Q: The target is an Hpt domain-containing protein from Silvibacterium.

Target sequence: MTDPTAQEKIAQALRGIWISSRATLEERISVLTQAGQALAAGTLDDSLRQQAESAAHKLAGVLGTFGMPRGSALASQLEQALGNEKSNDRHAEVQQWLVELREEMAAQDRRCA

Starting minibinder: MPRRRRYSYEDSERFPSLLHRFLYKAAAKSDGGDDDDDDSEKELKIISQILTQAIINDDFYFLLELQ

Structure prediction before any mutation:
């Protein structure tokens, strides 16, 4: 049986980890945003594509460990779309997933405020 | 796939409990030893820093093996 005081300390520590990590998570989302913009403009090169795939992969793992399965799934969708993009048709999906991913991040930000 | 062994479909419900589990062990170790809340706070701070660095460095799965 978990001590209520311990639960409060653990919750505070989880919020602290999120707050301390948030800038890094935002940097990873920024790479995805840049890749999405380049995809829409037809200028996404292999270097940015690889960076975006890597950033999405890292986000999927980390968001999963925070207990954010929807955020993790969205990051995985972005990883798949950006890692194998040869079609402009996917730029709309990427933009939609980025909007939803940011909504998941904002919801977690609110829980940790 | 290593992800399924480290992350089962039941573990999708337990993702808060994965980080929570690390932090709970740190808090319980201090509480189980004595009345000193100072030790619990120190251990939680240390573990939180380690987990934050793992996230920043993308080494979180490696840290699970160090447990």
């Amino acid at each position: 049986m978990t001590d209520p005081t311990a639960q409060e300390k653990i919750a505070q520590a989880l919020r602290g980890i999120w707050i301390s990590s948030r800038a890094t998570l935002e940097e990873r989302i920024s790479v995805l945003t840049q890749a999405g913009q380049a995809l829409a403009a037809g200028t996404l090169d292999d270097s940015l594509r690889q960076q975006a795939e890597s950033a999405a992969h890292k986000l999927a793992g980390v968001l999963g460990t925070f207990g954010m399965p929807r955020g993790s799934a969205l990051a995985s969708q972005l990883e798949q779309a950006l890692g194998n993009e040869k079609s402009n048709d996917r730029h709309a999906e990427v933009q939609q997933w980025l909007v939803e991913l940011r909504e998941e991040m904002a919801a977690q930000d609110r829980r940790c405020a | 796939m290593p992800r399924r062994r480290r992350y089962s479909y039941e573990d999708s419900e337990r993702f808060p409990s994965l980080l929570h589990r690390f932090l709970y062990k740190a808090a319980a170790k201090s509480d189980g030893g004595d009345d000193d809340d100072d030790d619990s706070e120190k251990e939680l701070k240390i573990i939180s820093q380690i987990l934050t660095q793992a996230i920043i460095n993308d080494d979180f799965y490696f840290l699970l093996e160090l447990q």

A: All structures and binding outcomes here are computed, not measured.

Q: The first variant makes L19R and E41K in the binder. L19 rests against target L14, T65 and F66, and E41 against target K9. What is the verdict: a help, a hindrance or neither?

A: A large hindrance to predicted binding, and no reliable placement on the target emerges. Arginine probably suits that largely hydrophobic patch poorly, and lysine may repel target K9, but the effects cannot be separated. The starting design remains the current lead.

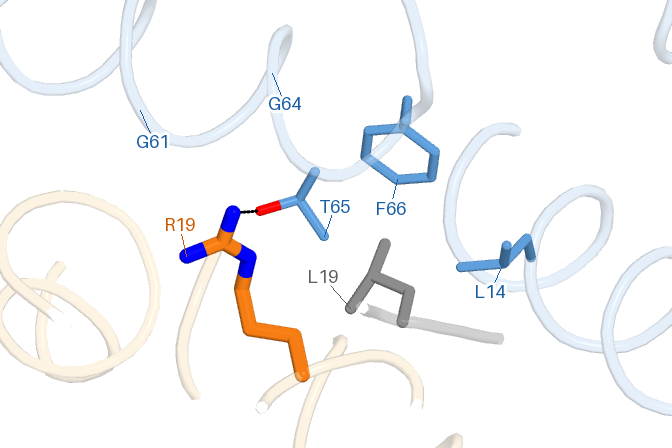
Binder L19R near target L14, T65 and F66, with the old side chain gray, the new one orange and target residues blue. Each close-up shows one of several predicted models, with close polar atoms joined by dashes; only those that persist from model to model count as bonds in the text.

Q: F15V changes a binder loop residue with no lasting target contact. Does it bind worse than the current lead?

A: No, it is predicted to bind about the same. Valine also stays clear of the target, which likely explains the tolerance. The edit is not kept.

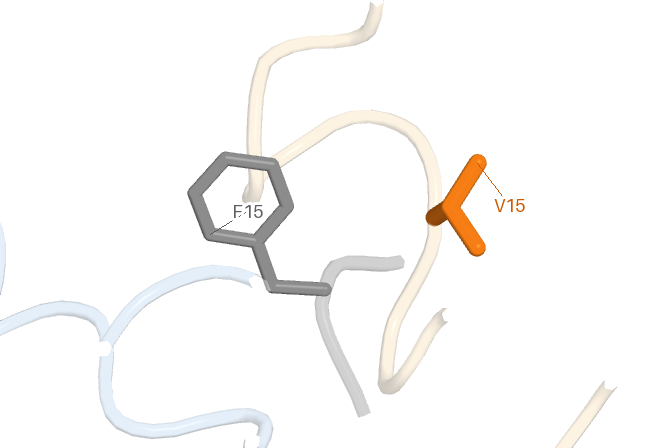
Binder F15V, with no target residue near enough to show.

Q: Now F15V joins A27Q, I56L and Y61F. Binder A27 grazes target I10, I56 hydrogen-bonds through its backbone to target R28, and F15 and Y61 make no stable contact. Would you expect a looser hold?

A: Yes, the predicted hold loosens, and the binding position becomes uncertain. F15V was harmless alone, so suspicion falls on the others, perhaps glutamine crowding target I10. None is kept.

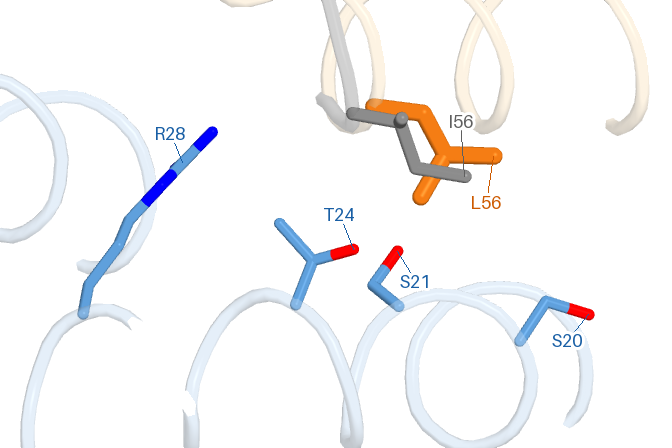
Binder I56L near target S20, S21, T24 and R28.

Q: Binder M1 has no regular target contact, while F60, in the fourth helix, leans on target T65. What consequence do M1S and F60W have?

A: Predicted binding becomes stronger, and this becomes the current lead. S1 stays off the target, and W60 lightly touches target V62 and T65. The larger ring may cover that surface better, but such light contacts explain little, and neither edit is tested alone.

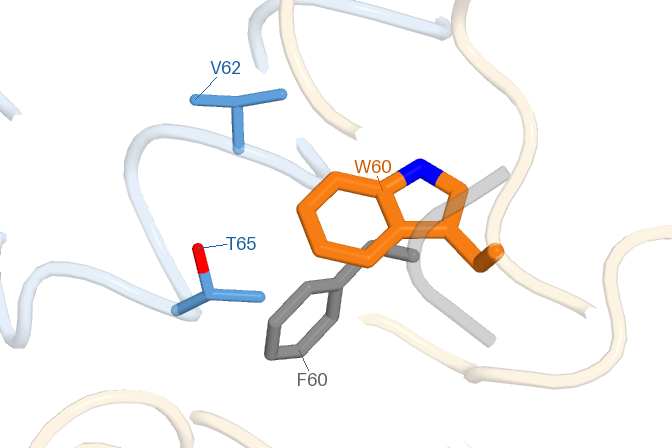
Binder F60W beside target V62 and T65.

Q: Next come L18A, L19R, L23Y and D58E. Binder L18 and L19 both touch target T65 and form backbone hydrogen bonds with it, and L19 also meets target L14 and F66. Binder L23 lies against target I10, A13, L14 and I17, and D58 against target K58. Is this worth pursuing?

A: No, it is predicted to bind far worse, with no trustworthy arrangement of the complex. Shrinking one leucine and adding charge or polar bulk at the others probably spoils the second helix's hydrophobic face, though no single edit can be blamed.

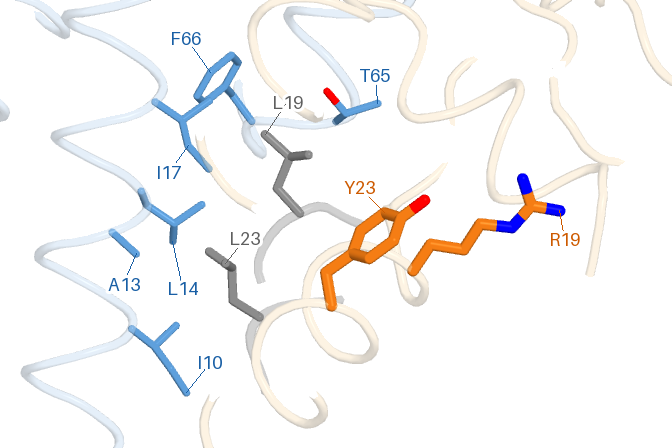
Binder L23Y and L19R with target I10, A13, L14, I17, T65 and F66.

Q: In the binder's third helix, D37 forms a salt bridge with target K9, and S48 touches target I17. Do D37E and S48M help, hinder or do neither?

A: They hinder predicted binding and are dropped. M48 reaches target A13, G16 and I17, but E37 loses the salt bridge. Despite its matching charge, the longer glutamate may be badly placed; either edit could account for the decline.

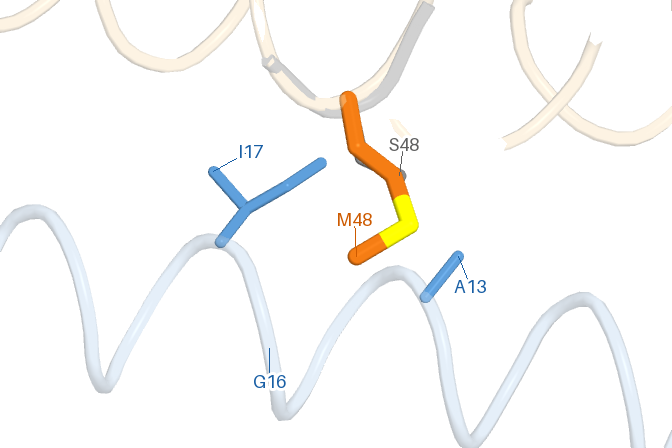
Binder S48M beside target A13, G16 and I17.

Q: In the binder's first helix, Y9 has no persistent target contact and S12 brushes target G64. Is binding worse after Y9P and S12G?

A: Yes, the prediction is worse. Neither new residue holds a target contact. Proline and glycine both tend to destabilize helices, so the cost may lie in the binder's own shape.

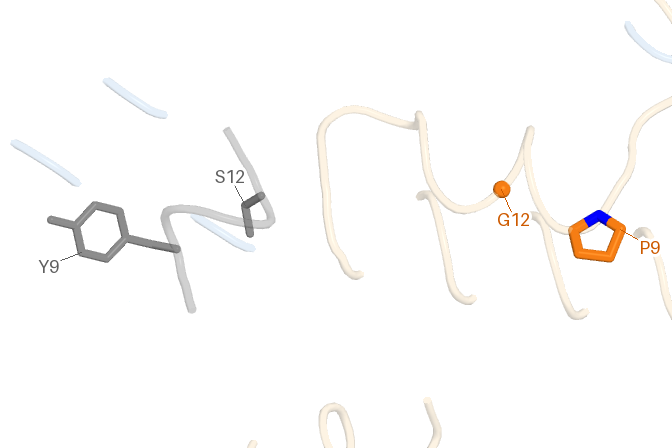
Binder Y9P and S12G, with no target residue within drawing range.

Q: Would S48M alone, replacing the binder serine against target I17, loosen the hold?

A: Yes, the modelled hold loosens. M48 meets target A13, G16 and I17, and binder I56 gains target T24, but binder L23 loses target I17. In this setting, methionine may displace a useful contact while making its own. Serine stays.

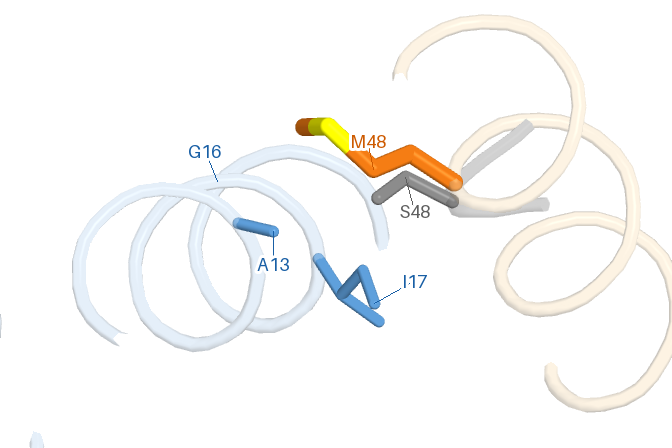
Binder S48M with target A13, G16 and I17.

Q: Consider L19I, S48R, I55L and I56L. Binder L19 sits against target L14, T65 and F66, S48 against target I17, and I55 against target S21, V62 and F66. The backbones of I55 and I56 bond to target R28. What happens to binding?

A: It is predicted to become much weaker, and no dependable complex forms in the model. Arginine beside hydrophobic target I17 is one suspect. Swapping leucine and isoleucine also moves a side-chain branch, which can upset a close fit.

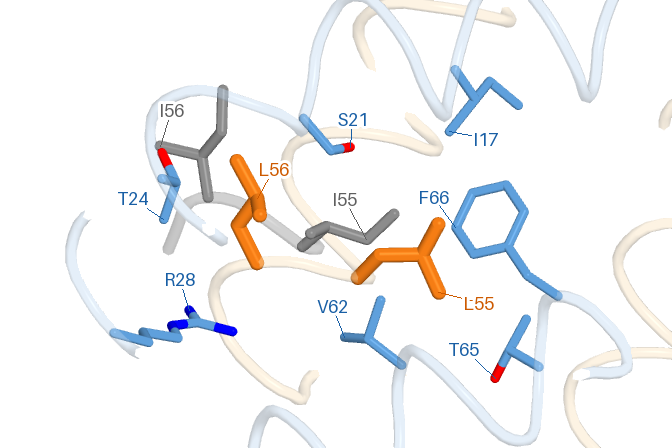
Binder I55L and I56L with target I17, S21, T24, R28, V62, T65 and F66.

Q: L19M alone replaces the binder leucine touching target L14, T65 and F66. Is it worth pursuing?

A: Not for binding, which is predicted to be about unchanged. M19 retains only target T65, a residue that binder P16 gains and L18 loses. A flexible hydrophobic side chain seems tolerable here, whereas both variants carrying L19R fared badly. Leucine stays.

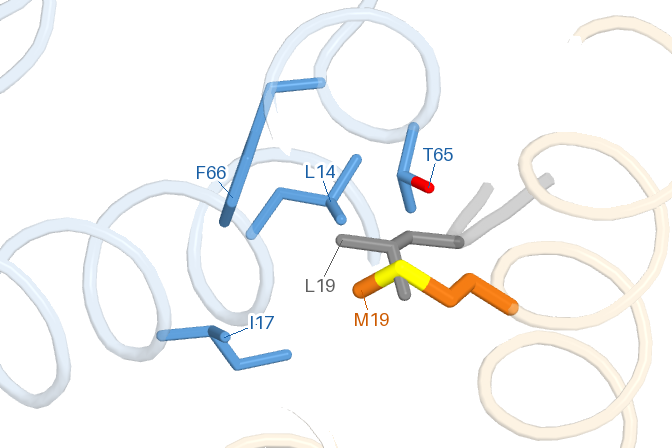
Binder L19M near target L14, I17, T65 and F66.

Q: What is your verdict on Y9N, where the binder's tyrosine has no settled target contact?

A: Neither help nor hindrance in the prediction, and it is not kept. Asparagine makes no contact either. This suggests that the earlier cost of Y9P with S12G did not come simply from losing the ring.

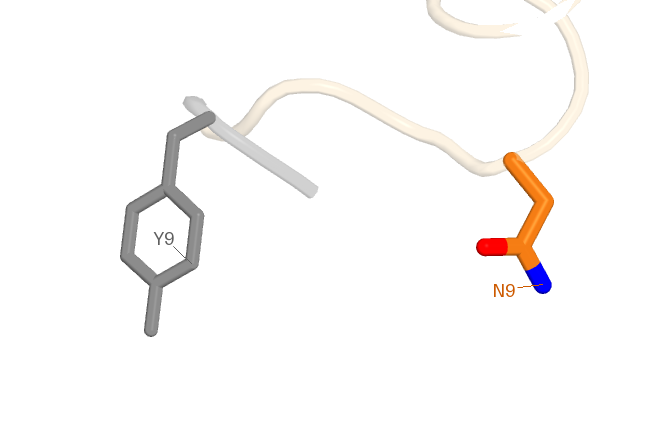
Binder Y9N, with no target residue close enough to appear.

Q: P2L, R6S and Y7L alter binder loop residues without stable target contacts, and S12G replaces the serine skimming target G64. Is this a worse binder than the current lead?

A: No, it is predicted to bind better and becomes the current lead. L7 lies against target G61 and makes a backbone hydrogen bond with target H57, which S6 grazes. G12 lightly meets target G61, G64 and T65, while L2 stays clear. The unchanged binder Y9 now reaches target S72. Glycine may let the first helix approach this glycine-rich surface, but the credit belongs to the group.

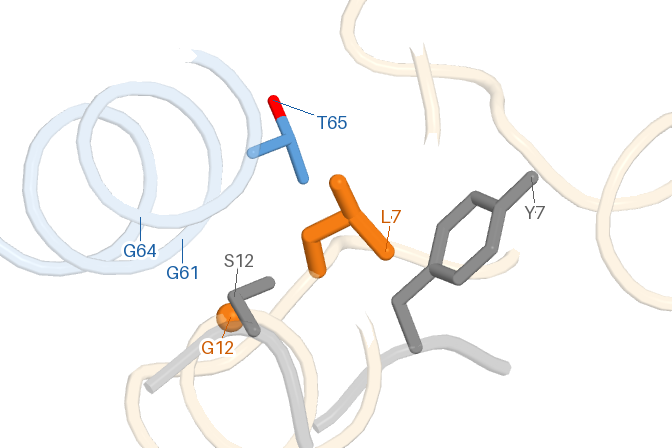
Binder Y7L and S12G near target G61, G64 and T65.

Q: Binder H20, in the second helix, touches target I10. Would you expect H20E to loosen the hold?

A: Yes, it loosens in the prediction. E20 meets target L14 instead, while binder L7 loses target H57 and G61, and Y9 loses target S72. A negative charge probably sits poorly among these hydrophobic residues, and the disturbance appears to spread. Histidine stays.

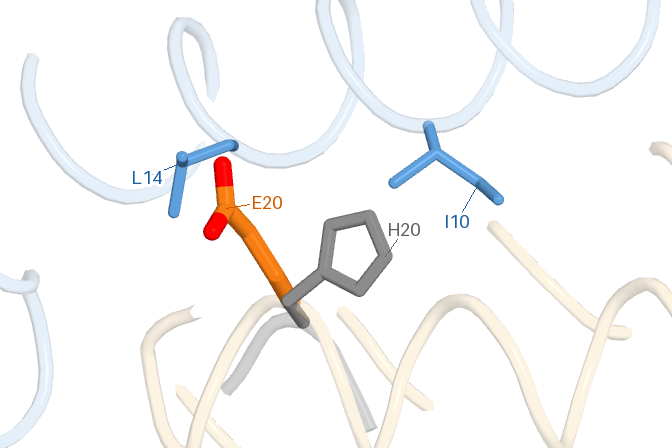
Binder H20E beside target I10 and L14.

Q: Binder S48 still touches target I17. What consequence does S48M have in the current lead?

A: Predicted binding becomes stronger, making this the current lead. M48 covers target A13 and I17, and binder I56 gains target T24. That comes despite losing the bond from binder L7 to target H57, along with the D37 salt bridge and L44 contact to target K9.

The same edit hurt before the changes at positions 2, 6, 7 and 12. This time binder L23 keeps target I17, so the altered binder may have room for both side chains.

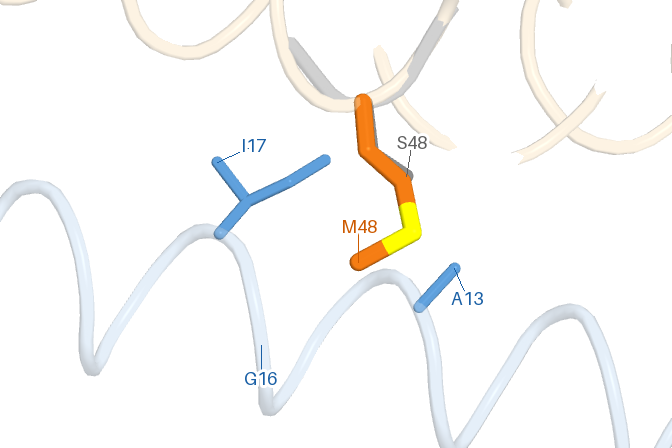
Binder S48M next to target A13, G16 and I17.

Q: Take S8T, P16R, H20E and D31E. Binder S8 lightly touches target H57, A60 and G61, P16 skims target G64, T65 and G67, and D31 grazes target A6 and K9. Binder H20 rests on target I10. Worth pursuing?

A: No, predicted binding is worse. R16 hydrogen-bonds to the backbone of target T65, T8 stays near target A60 and G61, and E20 keeps target I10. However, E31 approaches the like-charged target D3, and binder Y9 trades target A60, A73 and S76 for G64 and P69. Repulsion and the displaced ring may contribute, as may H20E, which hurt alone.

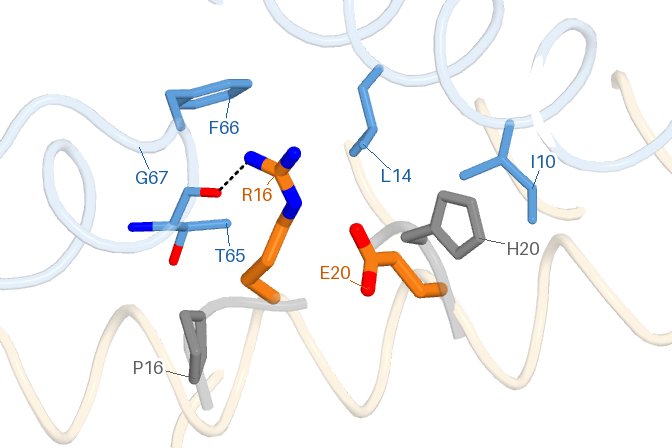
Binder P16R and H20E with target I10, L14, T65, F66 and G67.

Q: Binder G12 lies lightly against target G61, G64 and T65, and L44 just reaches target K9. Are G12E and L44D a help, a hindrance or neither?

A: A major predicted hindrance, leaving no credible binding position. Glutamate probably lacks room where glycine approaches the target, and aspartate may destabilize the binder's third helix. Their shares are unknown.

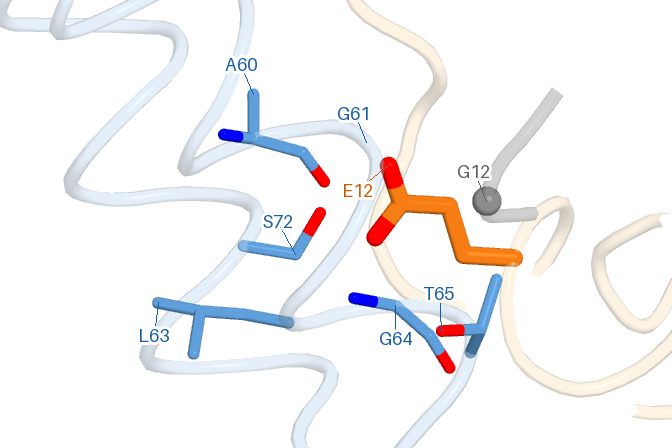
Binder G12E near target A60, G61, L63, G64, T65 and S72.

Q: In the binder's third helix, S40 has no consistent target contact and T52 meets target S20. Is binding worse after S40I and T52V?

A: Yes, far worse in the prediction. I40 brushes target K9, and V52 touches target I17 and S20, but the binder shifts. Its S17, L19 and L44 gain contacts, while L7 loses target G61 and Y9 loses target A60 and S72. The added hydrophobic contacts may draw it into a poorer overall fit.

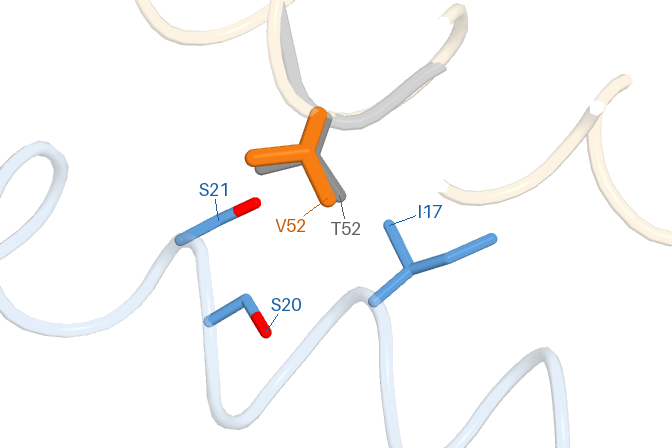
Binder T52V beside target I17, S20 and S21.

Q: Binder Y9 now lies against target A60, S72, A73 and S76, and P16 skims target G64, T65 and G67. Would Y9P with P16R loosen the hold?

A: Yes, the modelled hold loosens greatly. P9 retains only target A60. R16 bonds to the backbone of target T65, and binder Y24 and A27 gain target A6, but binder L18 and L19 lose target T65, and L19 also loses target L14. Proline likely sacrifices the ring's coverage and strains the helix, though P16R may share the blame.

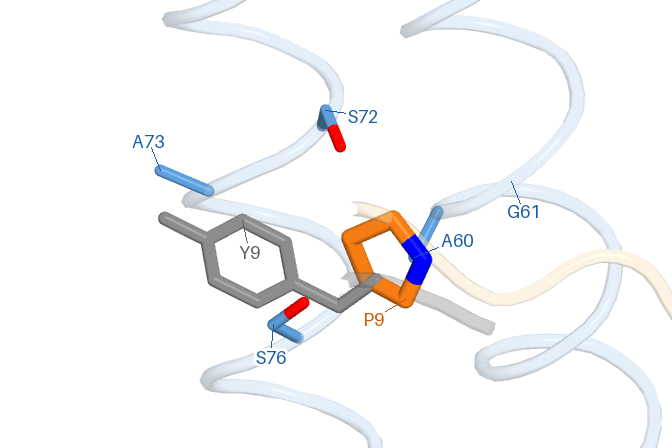
Binder Y9P with target A60, G61, S72, A73 and S76.

Q: Which design comes out best?

A: The one carrying M1S, P2L, R6S, Y7L, S12G, S48M and F60W. It is predicted to bind far better than the start, with a confidently modelled interface.

Final sequence: SLRRRSLSYEDGERFPSLLHRFLYKAAAKSDGGDDDDDDSEKELKIIMQILTQAIINDDWYFLLELQ

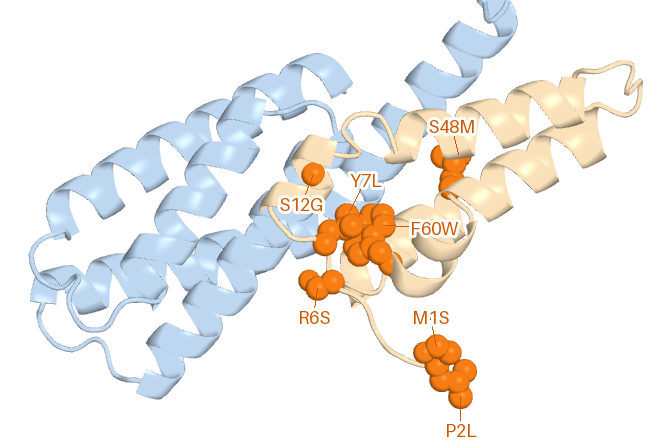
The final complex, with the target pale blue, the binder pale orange and side chains differing from the start as orange spheres.

Q: What does this target want from a binder?

A: The predictions favor hydrophobic coverage of target I10, A13, L14, I17, V62, T65 and F66. Binder L18, L19, L23, Y24, L51, I55 and W60 supply it, with histidine preferred to glutamate at 20. Backbone bonds from binder I55 and I56 to target R28 persist, whereas the salt bridge to target K9 appears dispensable.

They also favor extending the interface, with binder L7 against target G61, a tiny residue at 12, and Y9 across target A60, S72, A73 and S76. Methionine at binder 48 helps only in the design with that extension.

They argue against charges on the hydrophobic face, acids near target D3, proline at binder 9, and the S40I and T52V pair, although most of these come from combined edits. A new contact seems worthwhile only when the main hydrophobic face and the extension stay seated.